# Fitting a helical minibinder to a tail assembly chaperone

The site on this bacterial tail assembly chaperone mixes aromatic and aliphatic side chains with charges of both signs, spread over helices and loops. A binder has to cover the nonpolar surface without stripping water from charged groups that it cannot pair. All structures and changes in binding described here are computational predictions rather than experimental observations.

Target sequence: MSLTREQILQVDDIKTEIVPVPEWDGEVIVRTMTGTDRDIWDNLLYKEGKVNFLDNTRARLLACTIIDEDDNLVFSEDDIVALGKKSSLAINRIFDVAKRLNGLGSEQIEDLEKNSEETQGEDSISD

Starting binder, 65 residues: SKEEVRRLRKYLRAVLAGYREIKALLKQAKAAGDSKERISQLQDQFDVAEFFVRDTIRQLREAMQ

Computed backbone of the complex, before any changes:
Amino acid sequence: MSLTREQILQVDDIKTEIVPVPEWDGEVIVRTMTGTDRDIWDNLLYKEGKVNFLDNTRARLLACTIIDEDDNLVFSEDDIVALGKKSSLAINRIFDVAKRLNGLGSEQIEDLEKNSEETQGEDSISD
Amino acid sequence: SKEEVRRLRKYLRAVLAGYREIKALLKQAKAAGDSKERISQLQDQFDVAEFFVRDTIRQLREAMQ
């Protein structure tokens, strides 16, 4: 079935997954990062004309994707440093799920057929 | 809206700057033979940056329509 623009924009495309975390004697719920969650990330990492992908990146992705049963984010900016100090094994397990749900680390070939991009040869996409 | 396109173009430049930084660090770490742990951490950071580039371009394309 061919979807219209309006049908696509109204479709709920949020995915969730329950991740066991034995280190914490429990589990967490991880979901697809929403546009609102991404805006929060953008505001926190954007300084001086550059987004800082080095500052607690794994913890920040978790803070944008771990929810409770009411679909509310469990963590906030105030928790990033503390979250970053947790078990690396626990953080990495959760991060790998968040990465998969949000399409990180998988190659999605951009189908831009625009004029050849003159600057970055092979690994950059510019406007 | 035109304001949104302008904002996204400015933001895309900032995302690309961060992406180039992490890409260079990852390339340097691999060439220097750094630990598997450090390379894995940089790879994760690079994967996040790559997503931000792709998603920002997607948003910009939508805003221009």

At the outset, the binder's first helix runs along the target loop from Tyr46 to Leu54. Its second helix crosses target Trp41, Phe53 and Phe95 and forms salt bridges with target Arg38, Arg58 and Lys99. Each variant is built on and compared with the reference, meaning the best design so far.

## 1. I22V and Q45S

Together, I22V and Q45S are predicted to strengthen binding greatly. On helix 2, Gln45 lies against target Leu54 and Thr57, whereas serine hydrogen-bonds to Thr57 and the Phe53 backbone. On helix 1, Ile22 only grazes target Leu54, while valine meets both Phe53 and Leu54. The binder shifts, plausibly because shorter side chains let it settle, though neither mutation can be credited alone. This variant becomes the reference.

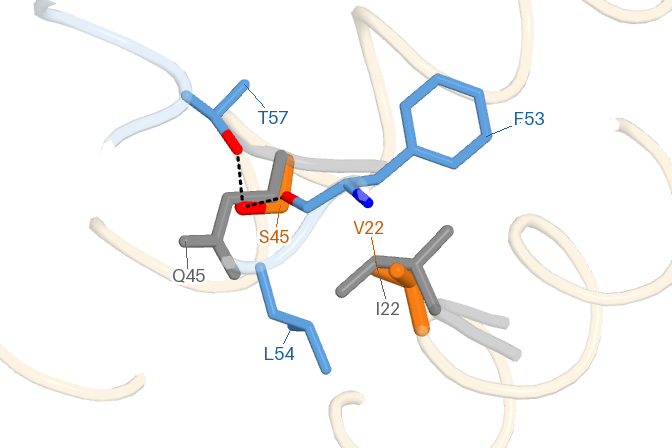
Q45S and I22V beside target Phe53, Leu54 and Thr57, with old side chains gray, new ones orange and target residues blue. Throughout, dashed lines are the polar contacts of just the one model drawn; the text counts only contacts that most of the models share.

## 2. F52Y

F52Y is predicted to weaken binding sharply. Binder Phe52, on helix 2, sits among target Trp41, Asp42, Leu45 and Phe53. Tyrosine keeps these neighbors and adds a hydrogen bond to Asp42, while binder Arg9 loses hydrogen bonds elsewhere. The new bond may not repay the cost of burying a hydroxyl, and phenylalanine stays.

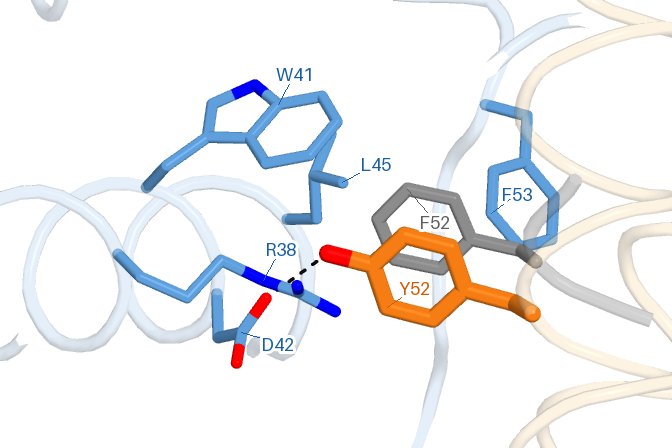
F52Y among target Arg38, Trp41, Asp42, Leu45 and Phe53.

## 3. R9S and D55V

Combining R9S with D55V is predicted to weaken binding. Serine gives up the hydrogen bonds from helix 1 to target Thr119 and Gln120, and valine removes a salt bridge from helix 2 to target Arg38. Either loss could matter, as could the accompanying shift in pose. Neither mutation is kept.

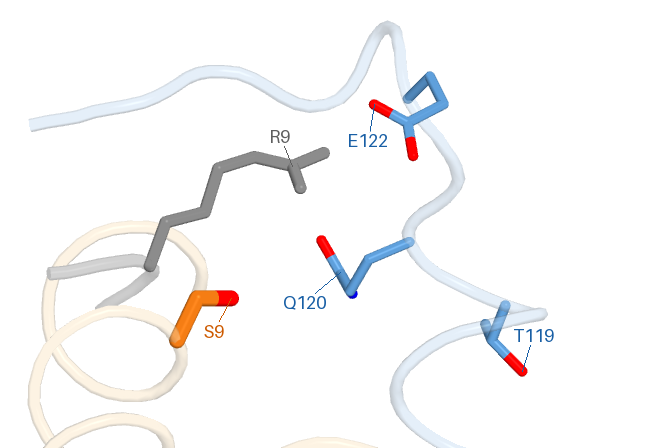
R9S near target Thr119, Gln120 and Glu122.

## 4. R13K and L42A

For R13K with L42A, the prediction is weaker binding. Either base at binder position 13 only brushes target Gln120, and alanine loses Leu42's marginal contact with target Leu54. The hydrogen bond from binder Ser45 to target Thr57 also disappears, suggesting an indirect effect on how helix 2 sits. The reference stands.

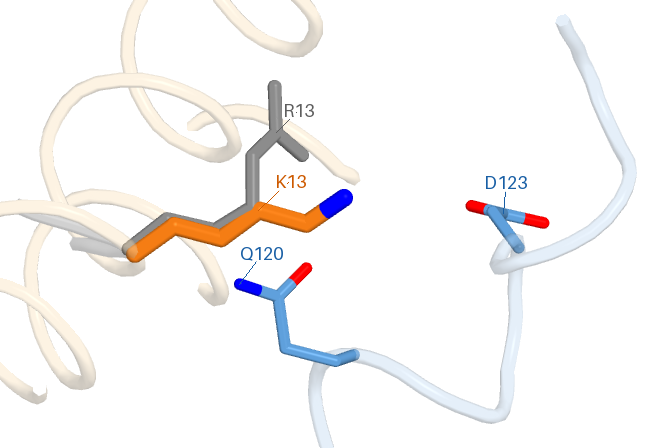
R13K near target Gln120 and Asp123.

## 5. L60A

L60A leaves predicted binding about the same. Trimming this leucine late in helix 2 loosens its contact with target Thr119, but binder Leu12 now reaches that threonine, perhaps compensating. The mutation is not carried forward.

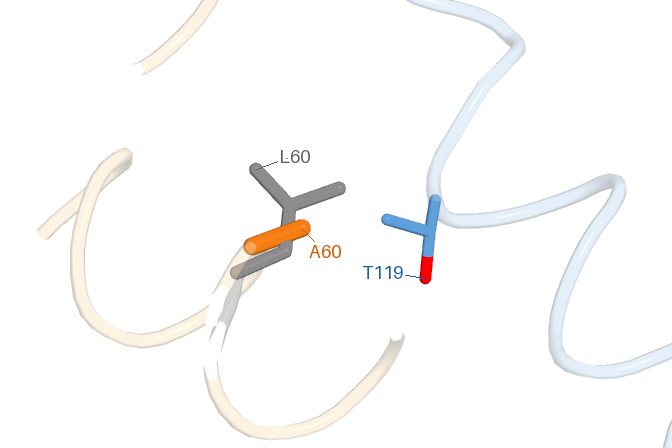
L60A beside target Thr119.

## 6. Q59D

Q59D is predicted to strengthen binding and enters the reference. Direct contacts do not explain this: Gln59 on helix 2 scarcely reaches target Arg38, and aspartate has no persistent partner. Longer-range attraction to the arginine is possible. Elsewhere, binder Arg54 gains a hydrogen bond to the target Gly103 backbone.

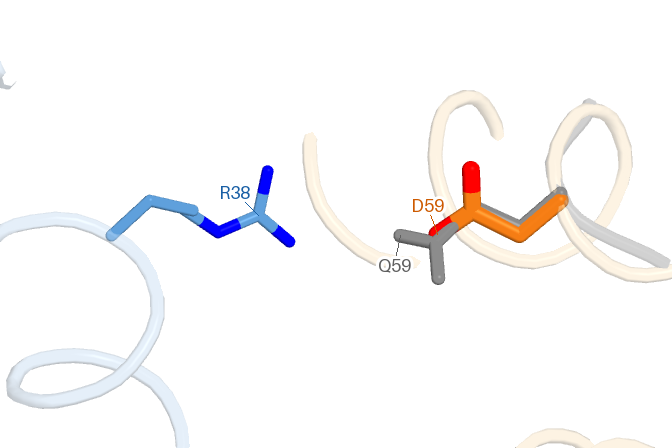
Q59D near target Arg38.

## 7. F52W

With F52W, binding is predicted to weaken greatly. The indole retains phenylalanine's neighbors and also reaches target Val51, but binder Ser45 loses its bond to target Thr57. A larger ring may disturb the fit further along the helix, and the reference keeps Phe52.

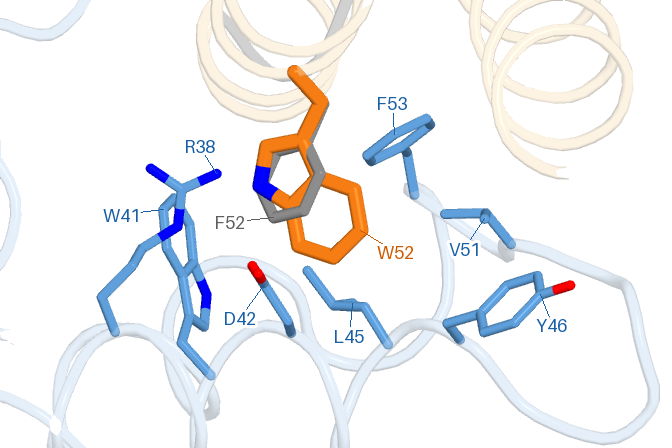
F52W among target Trp41, Asp42, Leu45, Val51 and Phe53.

## 8. Y19F and F52N

The pair Y19F and F52N is predicted to weaken binding severely and is set aside. Asparagine hydrogen-bonds to target Arg38 but abandons Trp41, Asp42 and Leu45. On helix 1, Phe19 keeps target Glu113 and loses Leu112. Lost aromatic packing at binder position 52 is a likely cause, although this variant does not isolate it.

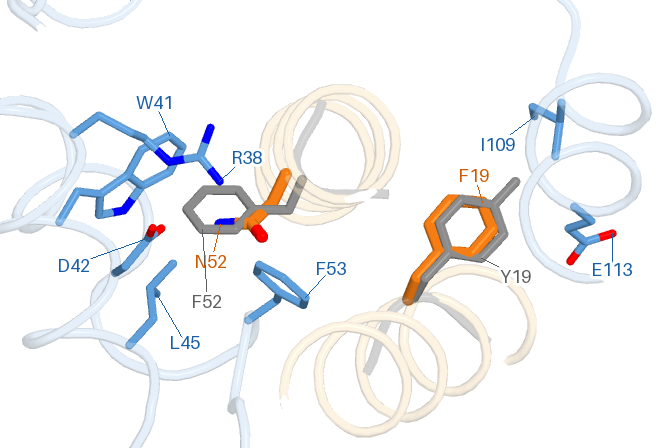
F52N and Y19F with target Arg38, Trp41, Phe53, Ile109 and Glu113.

## 9. Q41R

Q41R is predicted to weaken binding. Both side chains reach from helix 2 to lie against target Arg58, but arginine puts one positive charge beside another, which probably costs energy. Binder Phe51 and Phe52 also lose some packing. Glutamine is retained.

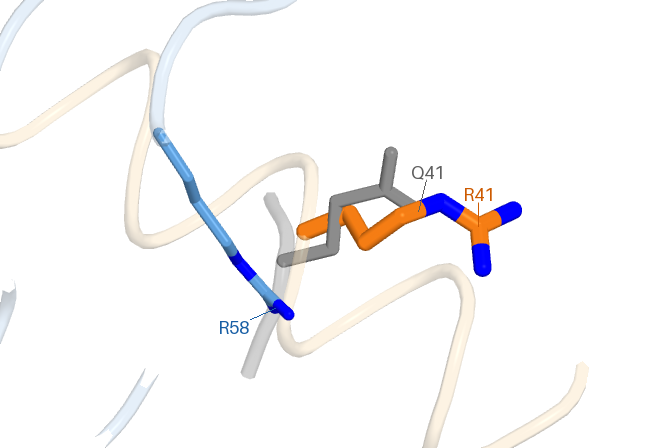
Q41R beside target Arg58.

## 10. L25E

Weaker binding is predicted for L25E. This helix 1 position contacts target Leu54 before and after, but a carboxylate is presumably a poor replacement for leucine against a nonpolar neighbor. The reference is unchanged.

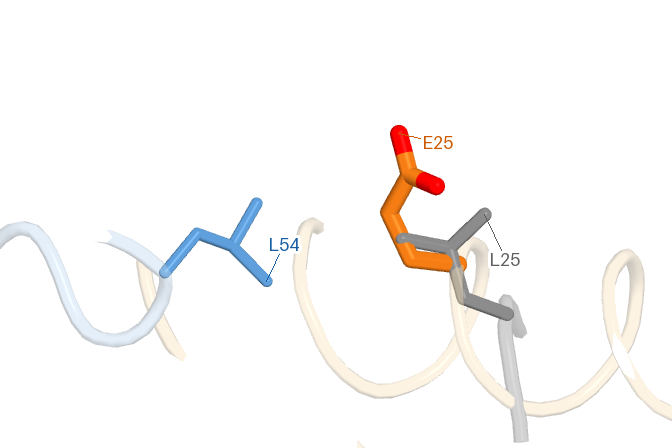
L25E beside target Leu54.

## 11. S45V and F51Q

S45V with F51Q is predicted to weaken binding. Valine touches target Phe53 but lacks the hydroxyl that bonds to its backbone and to Thr57. Glutamine keeps target Leu104 while losing the ring's contacts with Arg38 and Trp41. Both helix 2 mutations could contribute, and both are dropped.

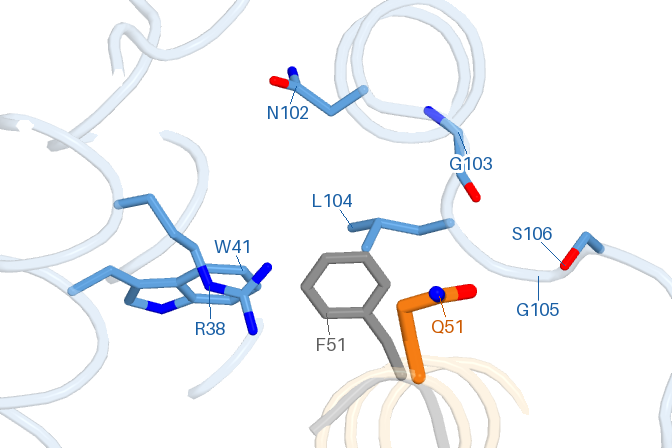
F51Q with target Arg38, Trp41 and the segment from Asn102 to Ser106.

## 12. I57R

I57R is predicted to strengthen binding, giving a new reference. Isoleucine on helix 2 rests against target Asn115, Ser116 and Thr119, yet arginine makes no lasting target contact. The benefit may be indirect: binder Glu37 gains a salt bridge to target Arg58, and binder Asp47 now lies against target Lys99.

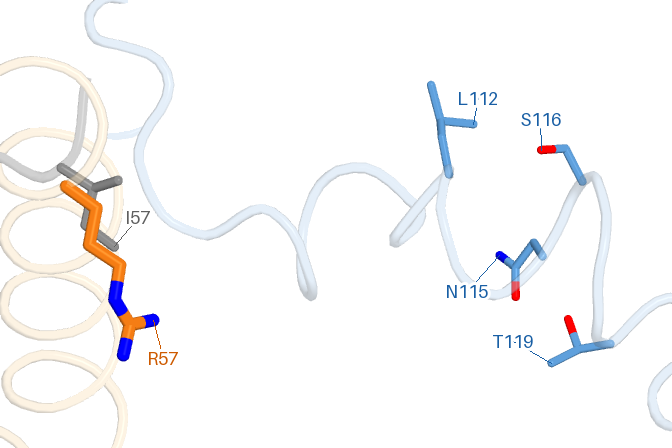
I57R with target Leu112, Asn115, Ser116 and Thr119.

## 13. Y11K and Q43E

Y11K and Q43E together make little difference to predicted binding. On helix 1, lysine keeps target Tyr46 and exchanges contact with Val51 for a salt bridge to Asp42, possibly an even trade. Binder position 43 has no steady partner either way. Neither mutation is adopted.

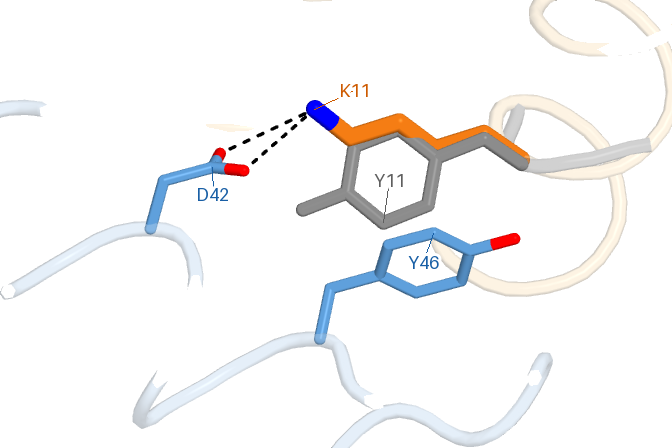
Y11K near target Asp42 and Tyr46, with the old binder superimposed on the new pose.

## 14. E50T

Predicted binding is essentially unchanged by E50T. Threonine removes a negative charge on helix 2 near target Glu107 and only skims Glu107 and Leu112. The apparent repulsion seems to cost little, and Glu50 remains.

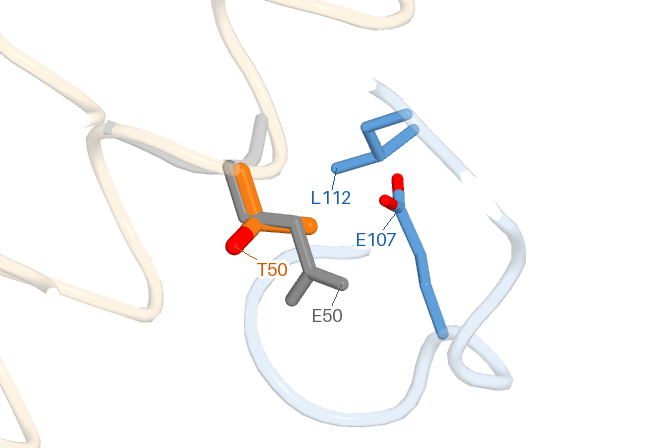
E50T near target Glu107 and Leu112, with the old binder superimposed on the new pose.

## 15. F52V

F52V is predicted to weaken binding and is not kept. Valine still meets target Trp41 and Phe53 but no longer reaches Asp42 or Leu45. The binder shifts, and its Glu37 loses the salt bridge to target Arg58. Nonpolar character alone appears insufficient here.

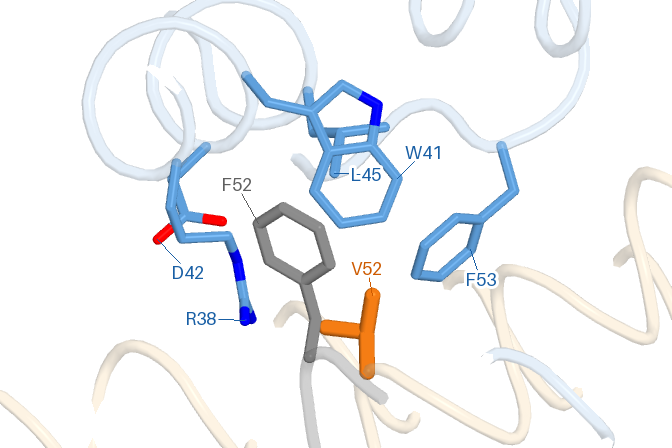
F52V among target Arg38, Trp41, Asp42, Leu45 and Phe53.

## 16. V22I and E50R

Pairing V22I with E50R is predicted to weaken binding. Isoleucine adds contact with target Phe53, and arginine removes the like-charge pairing with target Glu107 and meets Ile109. Binder Glu21 loses target Leu54, but the contacts offer no clear explanation. The reference holds.

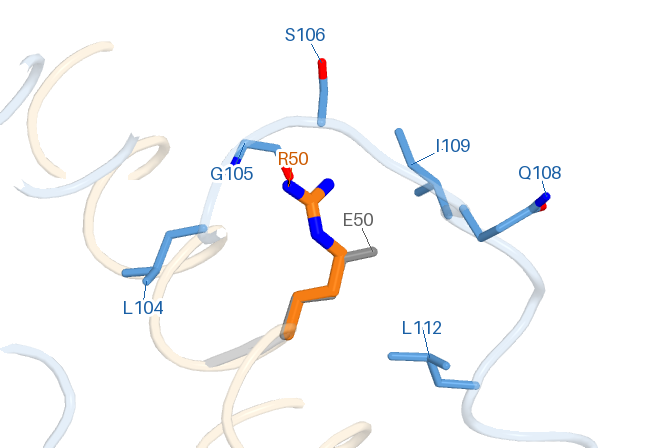
E50R near target Leu104, Gln108, Ile109 and Leu112, with the old binder superimposed on the new pose.

## 17. Y19L and F51Q

Y19L plus F51Q is predicted to weaken binding greatly. Binder position 19 only grazes target Phe53 in either form, while glutamine loses Phe51's contacts with target Arg38, Trp41 and Leu104. The binder adopts a different pose, perhaps from losing an aromatic anchor, though Y19L may contribute. Neither is retained.

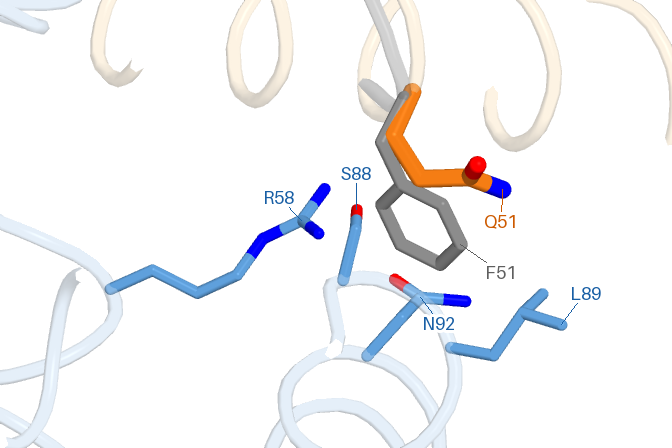
F51Q with target Arg58, Ser88, Leu89 and Asn92, with the old binder superimposed on the new pose.

## What this target wants from a binder

The best design is variant 12, which carries I22V, Q45S, I57R and Q59D and is predicted to bind far more strongly than the start.

Final sequence: SKEEVRRLRKYLRAVLAGYREVKALLKQAKAAGDSKERISQLQDSFDVAEFFVRDTRRDLREAMQ

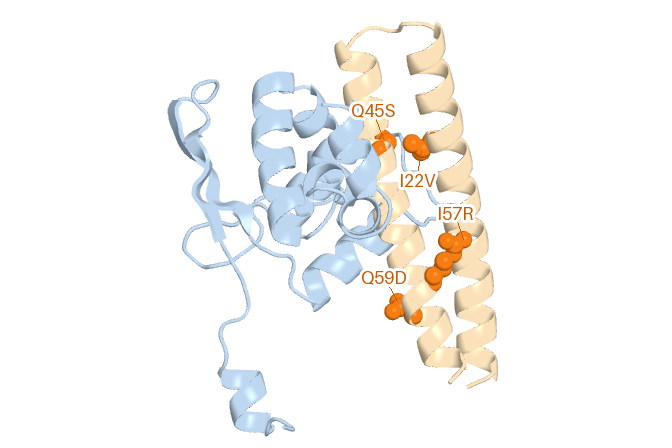
The final complex, with the target pale blue, the binder pale orange and side chains that differ from the start as orange spheres.

The predictions favor a nonpolar center on helix 2, where Val48, Ala49, Phe51 and Phe52 cover target Trp41, Phe53 and Leu104. The clearest preference is for phenylalanine at binder position 52, where hydroxylated, larger and smaller replacements all fare worse. Phe51 and a small hydrogen-bonding serine at position 45 also appear favored, though that evidence comes from paired mutations. On helix 1, Val22 and Leu25 provide aliphatic cover for target Leu54.

Around this center, the predictions favor acidic partners for the target's basic residues: binder Glu37 and Asp44 for Arg58, Asp44 and Asp47 for Lys99, and Asp55 for Arg38. Binder Arg57 and Asp59 help without steady contacts, while positions 11, 43, 50 and 60 tolerate the substitutions tried. The predictions argue against a positive charge beside target Arg58, a carboxylate against target Leu54, and trading the fit of the central phenyl ring for an extra hydrogen bond.